The target is the polar-differentiation response regulator DivK.

Target sequence: MTDRRELLIIEDDASFARALKRSFERRDYHVHLCDDVGQIEAILKNVSLKFAVVDLKLPSGSGLECVKLLHAHDPDMKIVVLTGFASIATAVEAIKLGACQYLPKPSNTNDIIAAFDKEEGDASVPLTTRPTSIKNLEWERIHETLVEAEFNISETARRLGMHRRTLARKLEKRRVK

Starting minibinder sequence: NEEEEFYEAIEDLSIEEQVQAFRERYQEEVEASGGNMSEEEYQELKRRFLRLWLIYMYYWNDQ

Modelled complex:
Amino acid sequence: MTDRRELLIIEDDASFARALKRSFERRDYHVHLCDDVGQIEAILKNVSLKFAVVDLKLPSGSGLECVKLLHAHDPDMKIVVLTGFASIATAVEAIKLGACQYLPKPSNTNDIIAAFDKEEGDASVPLTTRPTSIKNLEWERIHETLVEAEFNISETARRLGMHRRTLARKLEKRRVK
Amino acid sequence: NEEEEFYEAIEDLSIEEQVQAFRERYQEEVEASGGNMSEEEYQELKRRFLRLWLIYMYYWNDQ
């Protein structure tokens, strides 16, 4: 096989899966998709995966099983798990099963790639101090508040306790990488 | 697909115009229901729009 960066994305939401695939392909990954644990064996027979991104909240509840199966197949595979609502226990369990990193959903693609490159003790850091950065918590709150306010920027800013211009500036910075 | 066509239509606008475009699309969905949405239906619509927004912000124009 060539040294292509073969990546599996396990995600049941087709819109998220396509978006992640597109984003990783722009970074020269060769991307495979599946939406449940049952498809993994067929992919493993045909592709030597180097990377995986796993959504822990699959409808079947099989996200941790996916991590376990991938790690058992290749203990050197770089596995990052994503979840919007992971508990501390779920995140710890993913690491014990062989994930190298846990990140909130969504995380931008560069943060996921950086998580693949971590090879040492960052996985040993207590997840209560690491599950999201303070910046990621702020962003999660901003986006949720925007949608709750039905995309009214002024009302969103009011609920967040900031000026409208400050909110617009924050959103603009997120758009550009 | 329809989501990608929407993203293409707004991607060159300012961030405030992009938020306004999402607002208009959200309002069109509410108006299409005839104003008879249950609280559960409003929450489902908001969850769907949060997904659309997050995909746009994190992945669509990602360099």

All structures and effects on binding reported here come from computation, not experiment.

L13F in the binder is expected to leave affinity for the target intact. Leu13 lies in a loop and makes a backbone hydrogen bond with the target's Arg175, whereas Phe13 only grazes that residue. The larger ring appears to find no surface to rest against, and the starting design remains the running best.

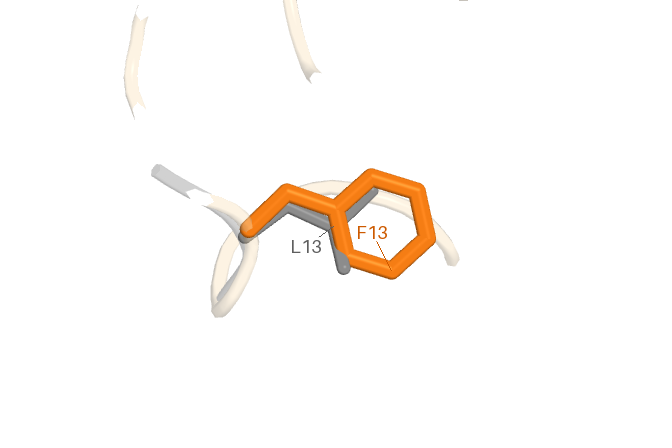
Close-up of L13F, with the old side chain in gray and the new in orange; target residues, blue in close-ups, are too distant to be drawn here. Dashes in these pictures mark polar contacts in a single prediction; only those that persist from model to model count as bonds in the text.

The predicted verdict on the D62E mutant is that it is inconsequential. In the binder's C-terminal loop, glutamate reproduces the aspartate's hydrogen bond to target Ser23 and its salt bridge to target Arg27. The extra methylene changes little chemically, and the mutation is not kept.

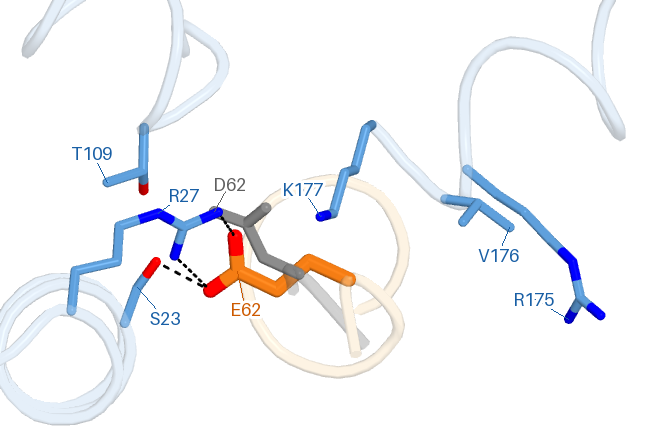
Close-up of D62E, with target residues including Ser23 and Arg27.

Compared with the running best, the binder carrying I15A and V19F shows a loss of predicted affinity. Both positions are in helix 2. Ile15 lies against the target's Leu171 and Glu172, but alanine reaches only Glu172. Val19 meets target Leu146, Phe151 and Ile153, while phenylalanine keeps Ile153 and trades the others for Leu171. Either the shortened side chain or the bulky one could spoil the fit to this hydrophobic patch, and both are dropped.

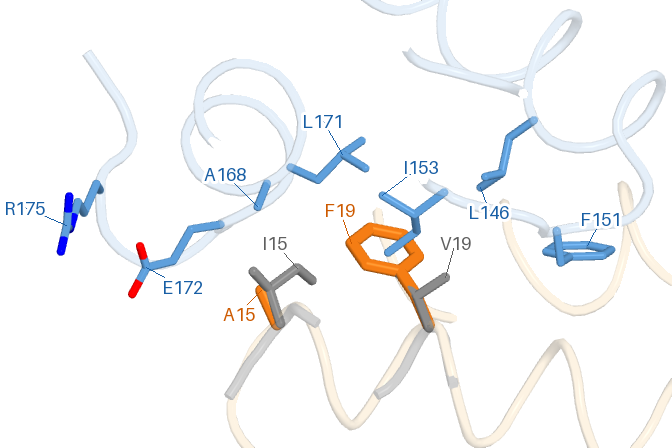
Close-up of I15A and V19F, with target residues including Leu146, Phe151, Ile153, Leu171 and Glu172.

By the model's reckoning, the Q63M mutant is as good a binder as the running best. The binder's last residue brushes target Arg26 as glutamine and target Arg27 as methionine. It is probably too peripheral for the change in polarity to matter, and Gln63 stays.

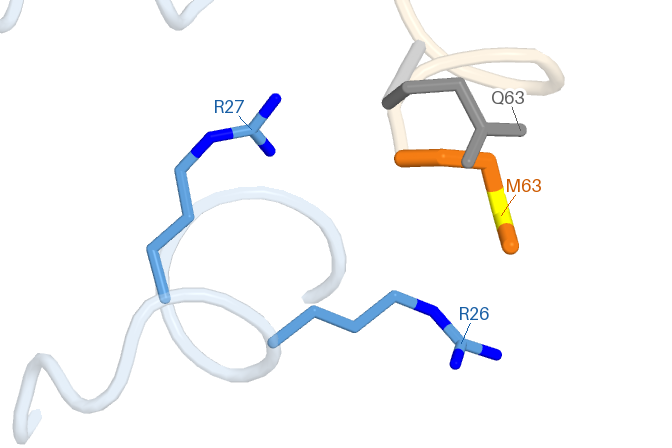
Close-up of Q63M with the target's Arg26 and Arg27.

In the E3Y mutant, the binder's modelled hold on the target is essentially unchanged. Glu3, in helix 1, hydrogen-bonds to target Ser15, and tyrosine leans against the same serine instead. A salt bridge also appears between binder Asp12 and target Lys177. These changes bring no clear net benefit, so Glu3 is retained.

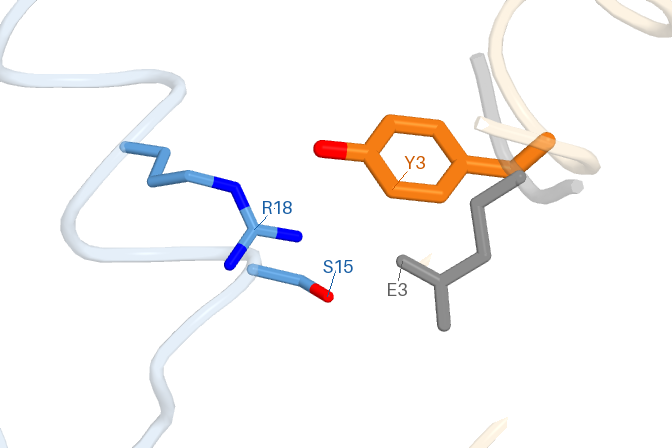
Close-up of E3Y with the target's Ser15 and Arg18.

E4L in the binder is expected to raise affinity for the target. Glu4, also in helix 1, forms a salt bridge with target Arg18, while leucine nestles against both Arg18 and Ser15. An exposed ion pair often earns little because water competes for both charges, so nonpolar contact may be worth more here. Elsewhere, binder Glu11 gains a salt bridge to target Arg22, and binder Tyr59 gains a backbone hydrogen bond with target Arg26 and contact with Ser107, although binder Ile55 leaves target Ser15. This mutant becomes the running best.

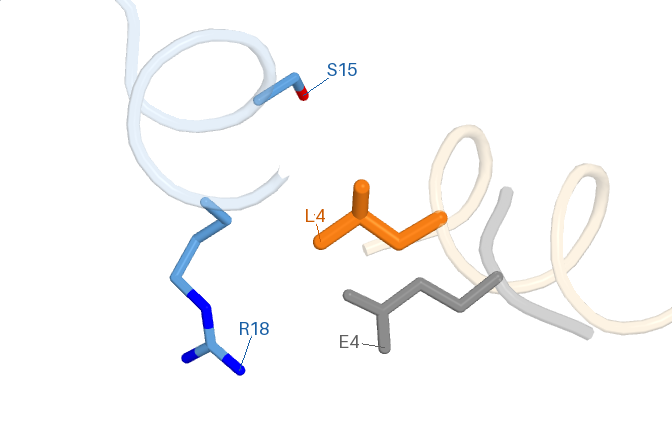
Close-up of E4L with the target's Ser15 and Arg18.

For the mutant combining F49G and L50R, the computed verdict is beneficial. In helix 3, Phe49 rests against target Phe151, which glycine scarcely reaches. Leu50 touches target His143, Glu144 and Val147, and arginine keeps only Val147. Binder Arg23 gains a hydrogen bond to the backbone of target Glu150, but other packing against the target's Ile153 and Phe151 is lost.

These contacts, mostly losses, do not explain the result. Arginine may suit the nearby acidic residues of the target, such as Glu144 and Glu148, but this mutant alone cannot assign credit to either mutation. Both join E4L in the running best.

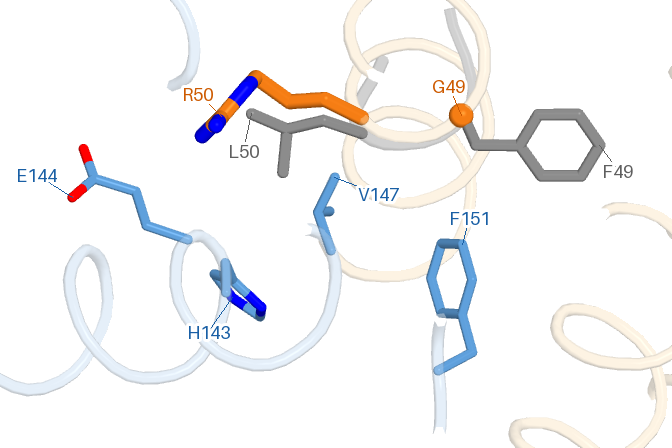
Close-up of F49G and L50R with the target's His143, Glu144, Val147 and Phe151.

Relative to the running best, the binder carrying W60D shows a large loss of predicted affinity. Trp60, near the end of helix 3, covers target Ala19 and Arg22 and makes backbone hydrogen bonds with Arg22 and Arg26. The mutant cannot be placed reliably on the target, so its contacts are unknown. A small, charged aspartate is plausibly a poor substitute for the broad face of the indole ring, and Trp60 stays.

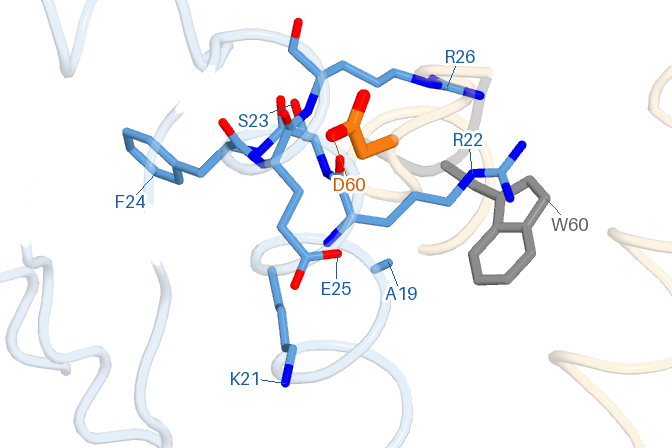
Close-up of W60D, with the mutant laid onto the earlier design's pose and target residues including Ala19, Arg22 and Arg26.

The model rates the D62P mutant about as strong a binder as the running best. In the C-terminal loop, Asp62 has a hydrogen bond to target Ser23 and salt bridges to target Arg26 and Arg27. Proline gives these up and touches target Val176 instead. As neither glutamate nor proline shifts the outcome, those polar contacts seem to be dispensable or easily offset. The mutation is not carried forward.

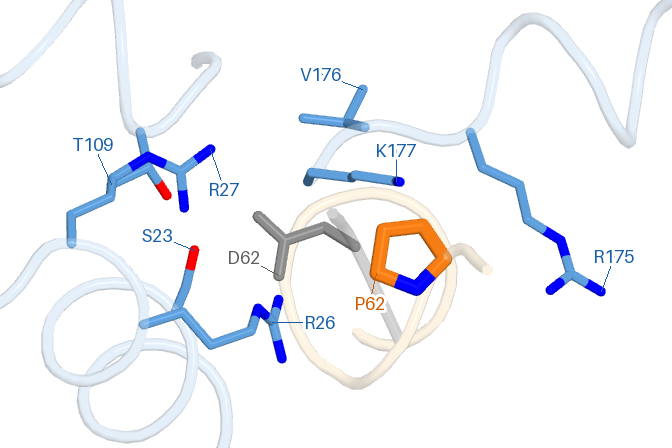
Close-up of D62P, with target residues including Ser23, Arg26, Arg27 and Val176.

In the I55F mutant, the binder's predicted hold on the target is far weaker. Ile55, in helix 3, sits against target Phe16. With phenylalanine the binder shifts position, and the new ring lies on target Ile88, Val92 and Ile95. The binder's Asn1, Glu3 and Leu4 all lose target Ser15, with Asn1 moving to target Ala89 and Glu3 to target Val92 and Lys96. The ring is probably too large for the original site, and the new contacts do not seem to compensate. Ile55 is kept.

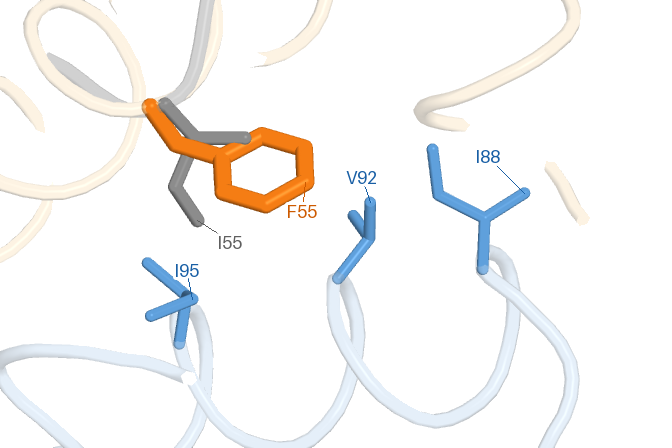
Close-up of I55F, with the old binder laid onto the new pose and the target's Ile88, Val92 and Ile95.

L4A in the binder is expected to lower affinity for the target. From helix 1, Leu4 spans target Ser15 and Arg18, while alanine touches only Arg18. Taken with E4L, this suggests that leucine's nonpolar bulk contributes something beyond the removal of a charge. The running best keeps Leu4.

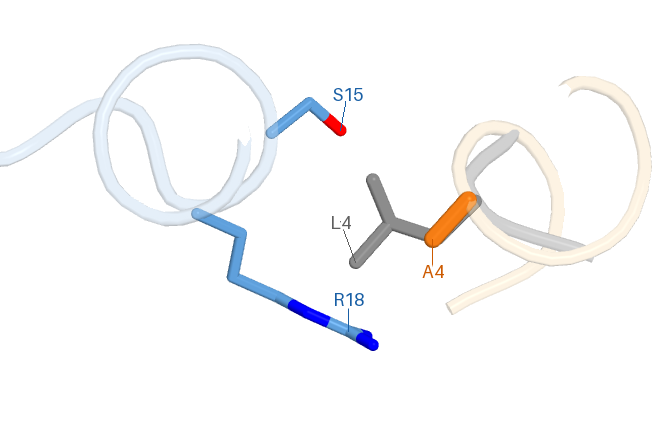
Close-up of L4A with the target's Ser15 and Arg18.

The prediction for the Y26K mutant is strongly detrimental. Tyr26, in helix 2, lies against target Glu150. Lysine might look like a natural partner for that glutamate, but the mutant yields no trustworthy arrangement of the complex. A flexible, charged chain may be unable to replace the ring's flat surface, or any support the ring gives the binder's own fold. The mutation is discarded.

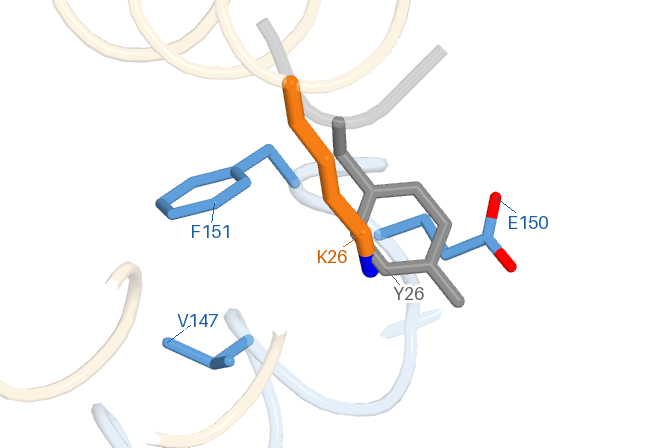
Close-up of Y26K with the target's Val147, Glu150 and Phe151.

Against the running best, the binder carrying V19I shows no real change in predicted affinity. In this background Val19, in helix 2, touches target Leu146 and Phe151, and isoleucine extends that reach to Ile153. The patch seems to accept a slightly larger branched side chain without rewarding it, so valine stays.

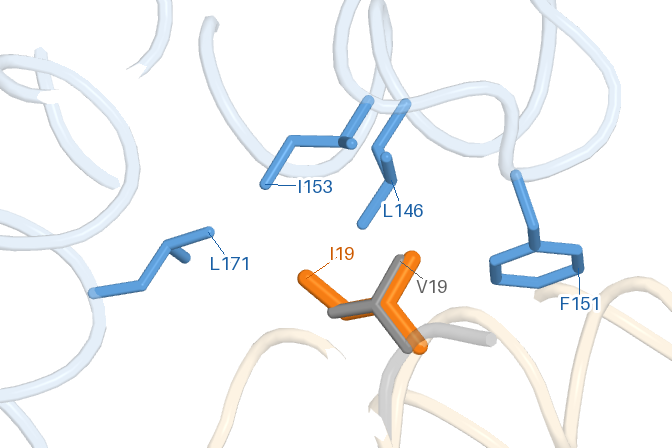
Close-up of V19I with the target's Leu146, Phe151, Ile153 and Leu171.

By the model's reckoning, the G49F mutant is a stronger binder than the running best. Where glycine hardly meets target Phe151, the restored ring sits against it, and binder Glu16 and Val19 regain contact with target Ile153. Aromatic packing is a likely reason, and replacing a flexible glycine may also steady helix 3. This mutant becomes the running best. It differs from the E4L mutant only by L50R, which implies that the gain from the F49G and L50R pair comes from the arginine, in spite of the glycine.

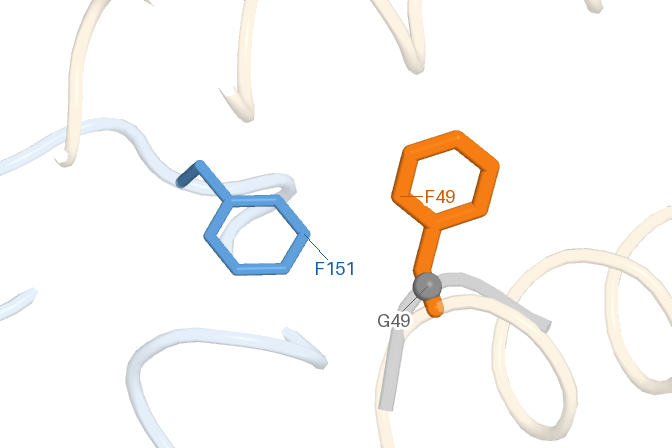
Close-up of G49F with the target's Phe151.

In the mutant with E11Q and W60Y, the binder's computed hold on the target is much weaker. In helix 1, the salt bridge from Glu11 to target Arg22 becomes a hydrogen bond from glutamine. In helix 3, Tyr60 keeps tryptophan's contacts with target Arg22 but loses those with Ala19 and Arg26. Binder Tyr59 also lets go of target Ser23 and Arg26, and binder Leu4 of target Ser15. The W60D result makes the loss of tryptophan a reasonable suspect, but the two mutations are not tested separately. Neither is kept.

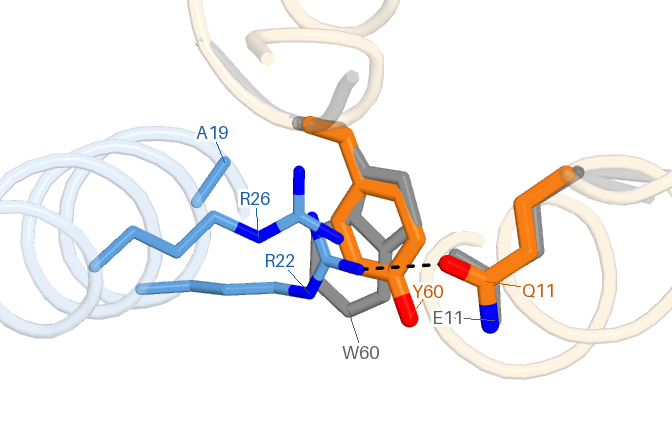
Close-up of E11Q and W60Y with the target's Ala19, Arg22 and Arg26.

V19I, now in a binder with Phe49 restored, is expected to leave affinity about where it is. Valine and isoleucine at this helix 2 position both contact target Leu146, Phe151 and Ile153, and binder Ile15 picks up target Glu172. The added methyl group again seems merely tolerated, and the running best stands.

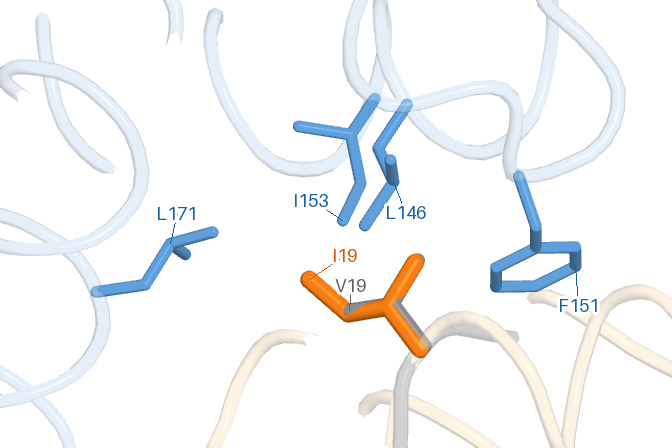
Close-up of V19I among the target's Leu146, Phe151, Ile153 and Leu171.

The Y58E mutant is predicted to be severely detrimental. Tyr58, in helix 3, lies across the target's loop residues Pro106, Ser107 and Asn108 and against its Trp139. Glutamate loses all of these and only skims target Leu20, Ser23 and Thr109, while binder Tyr59 loses contact with Ser23. A carboxylate is costly to bury and probably cannot cover this surface as the ring does. Tyr58 is retained.

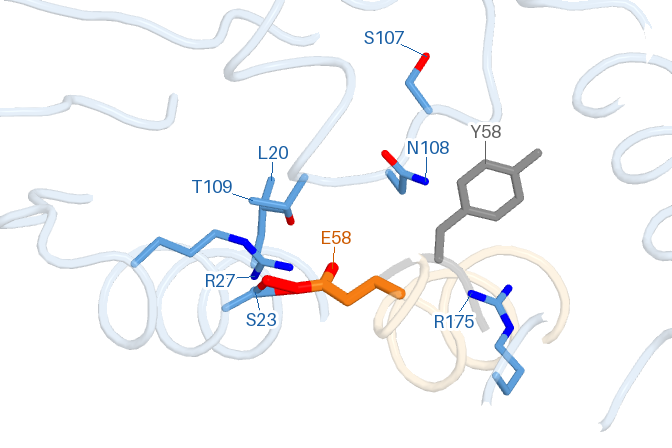
Close-up of Y58E, with target residues including Leu20, Ser23, Ser107, Asn108 and Thr109.

The best design overall carries E4L and L50R. It is predicted to bind far better than the starting design, and its interface is modelled with confidence.

Final sequence: NEELEFYEAIEDLSIEEQVQAFRERYQEEVEASGGNMSEEEYQELKRRFRRLWLIYMYYWNDQ

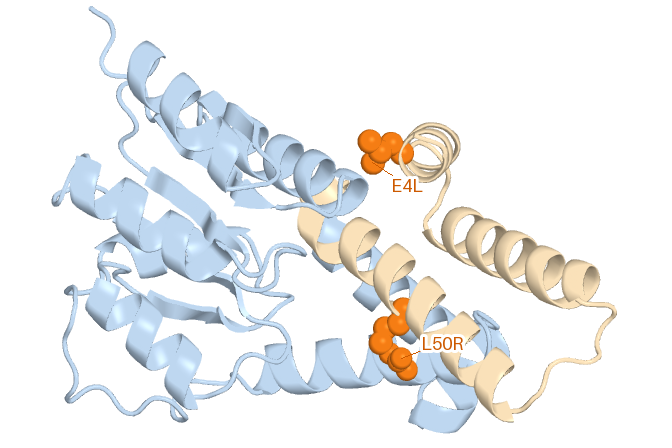
The whole final complex, with the target in pale blue, the binder in pale orange and the side chains that differ from the start as orange spheres.

The predictions favor a binder that covers two regions of this target with well-fitted nonpolar and aromatic side chains. One is the target helix running from Ser15 to Arg26, together with the Pro106 to Asn108 loop. Here the binder does best with leucine at position 4, isoleucine at 55, tyrosine at 58 and tryptophan at 60. Its Tyr59 also makes extensive contacts, though no mutant tests it.

The other region surrounds the target's Leu146, Phe151 and Ile153. There the predictions favor a binder with valine or isoleucine at 19, tyrosine at 26, phenylalanine at 49 and arginine at 50, although the contacts leave the arginine's advantage unexplained. The binder's Phe22, Arg23 and Trp53 also line this patch but are untested.

The changes to avoid in the binder, by these predictions, are charged replacements for the rings at 26, 58 and 60, an aromatic ring at 55, and very small residues at 4 and 49. I15A with V19F and E11Q with W60Y are disfavored as pairs. The mutations tried at binder positions 3, 13, 62 and 63 make little predicted difference, even where they remove hydrogen bonds or salt bridges.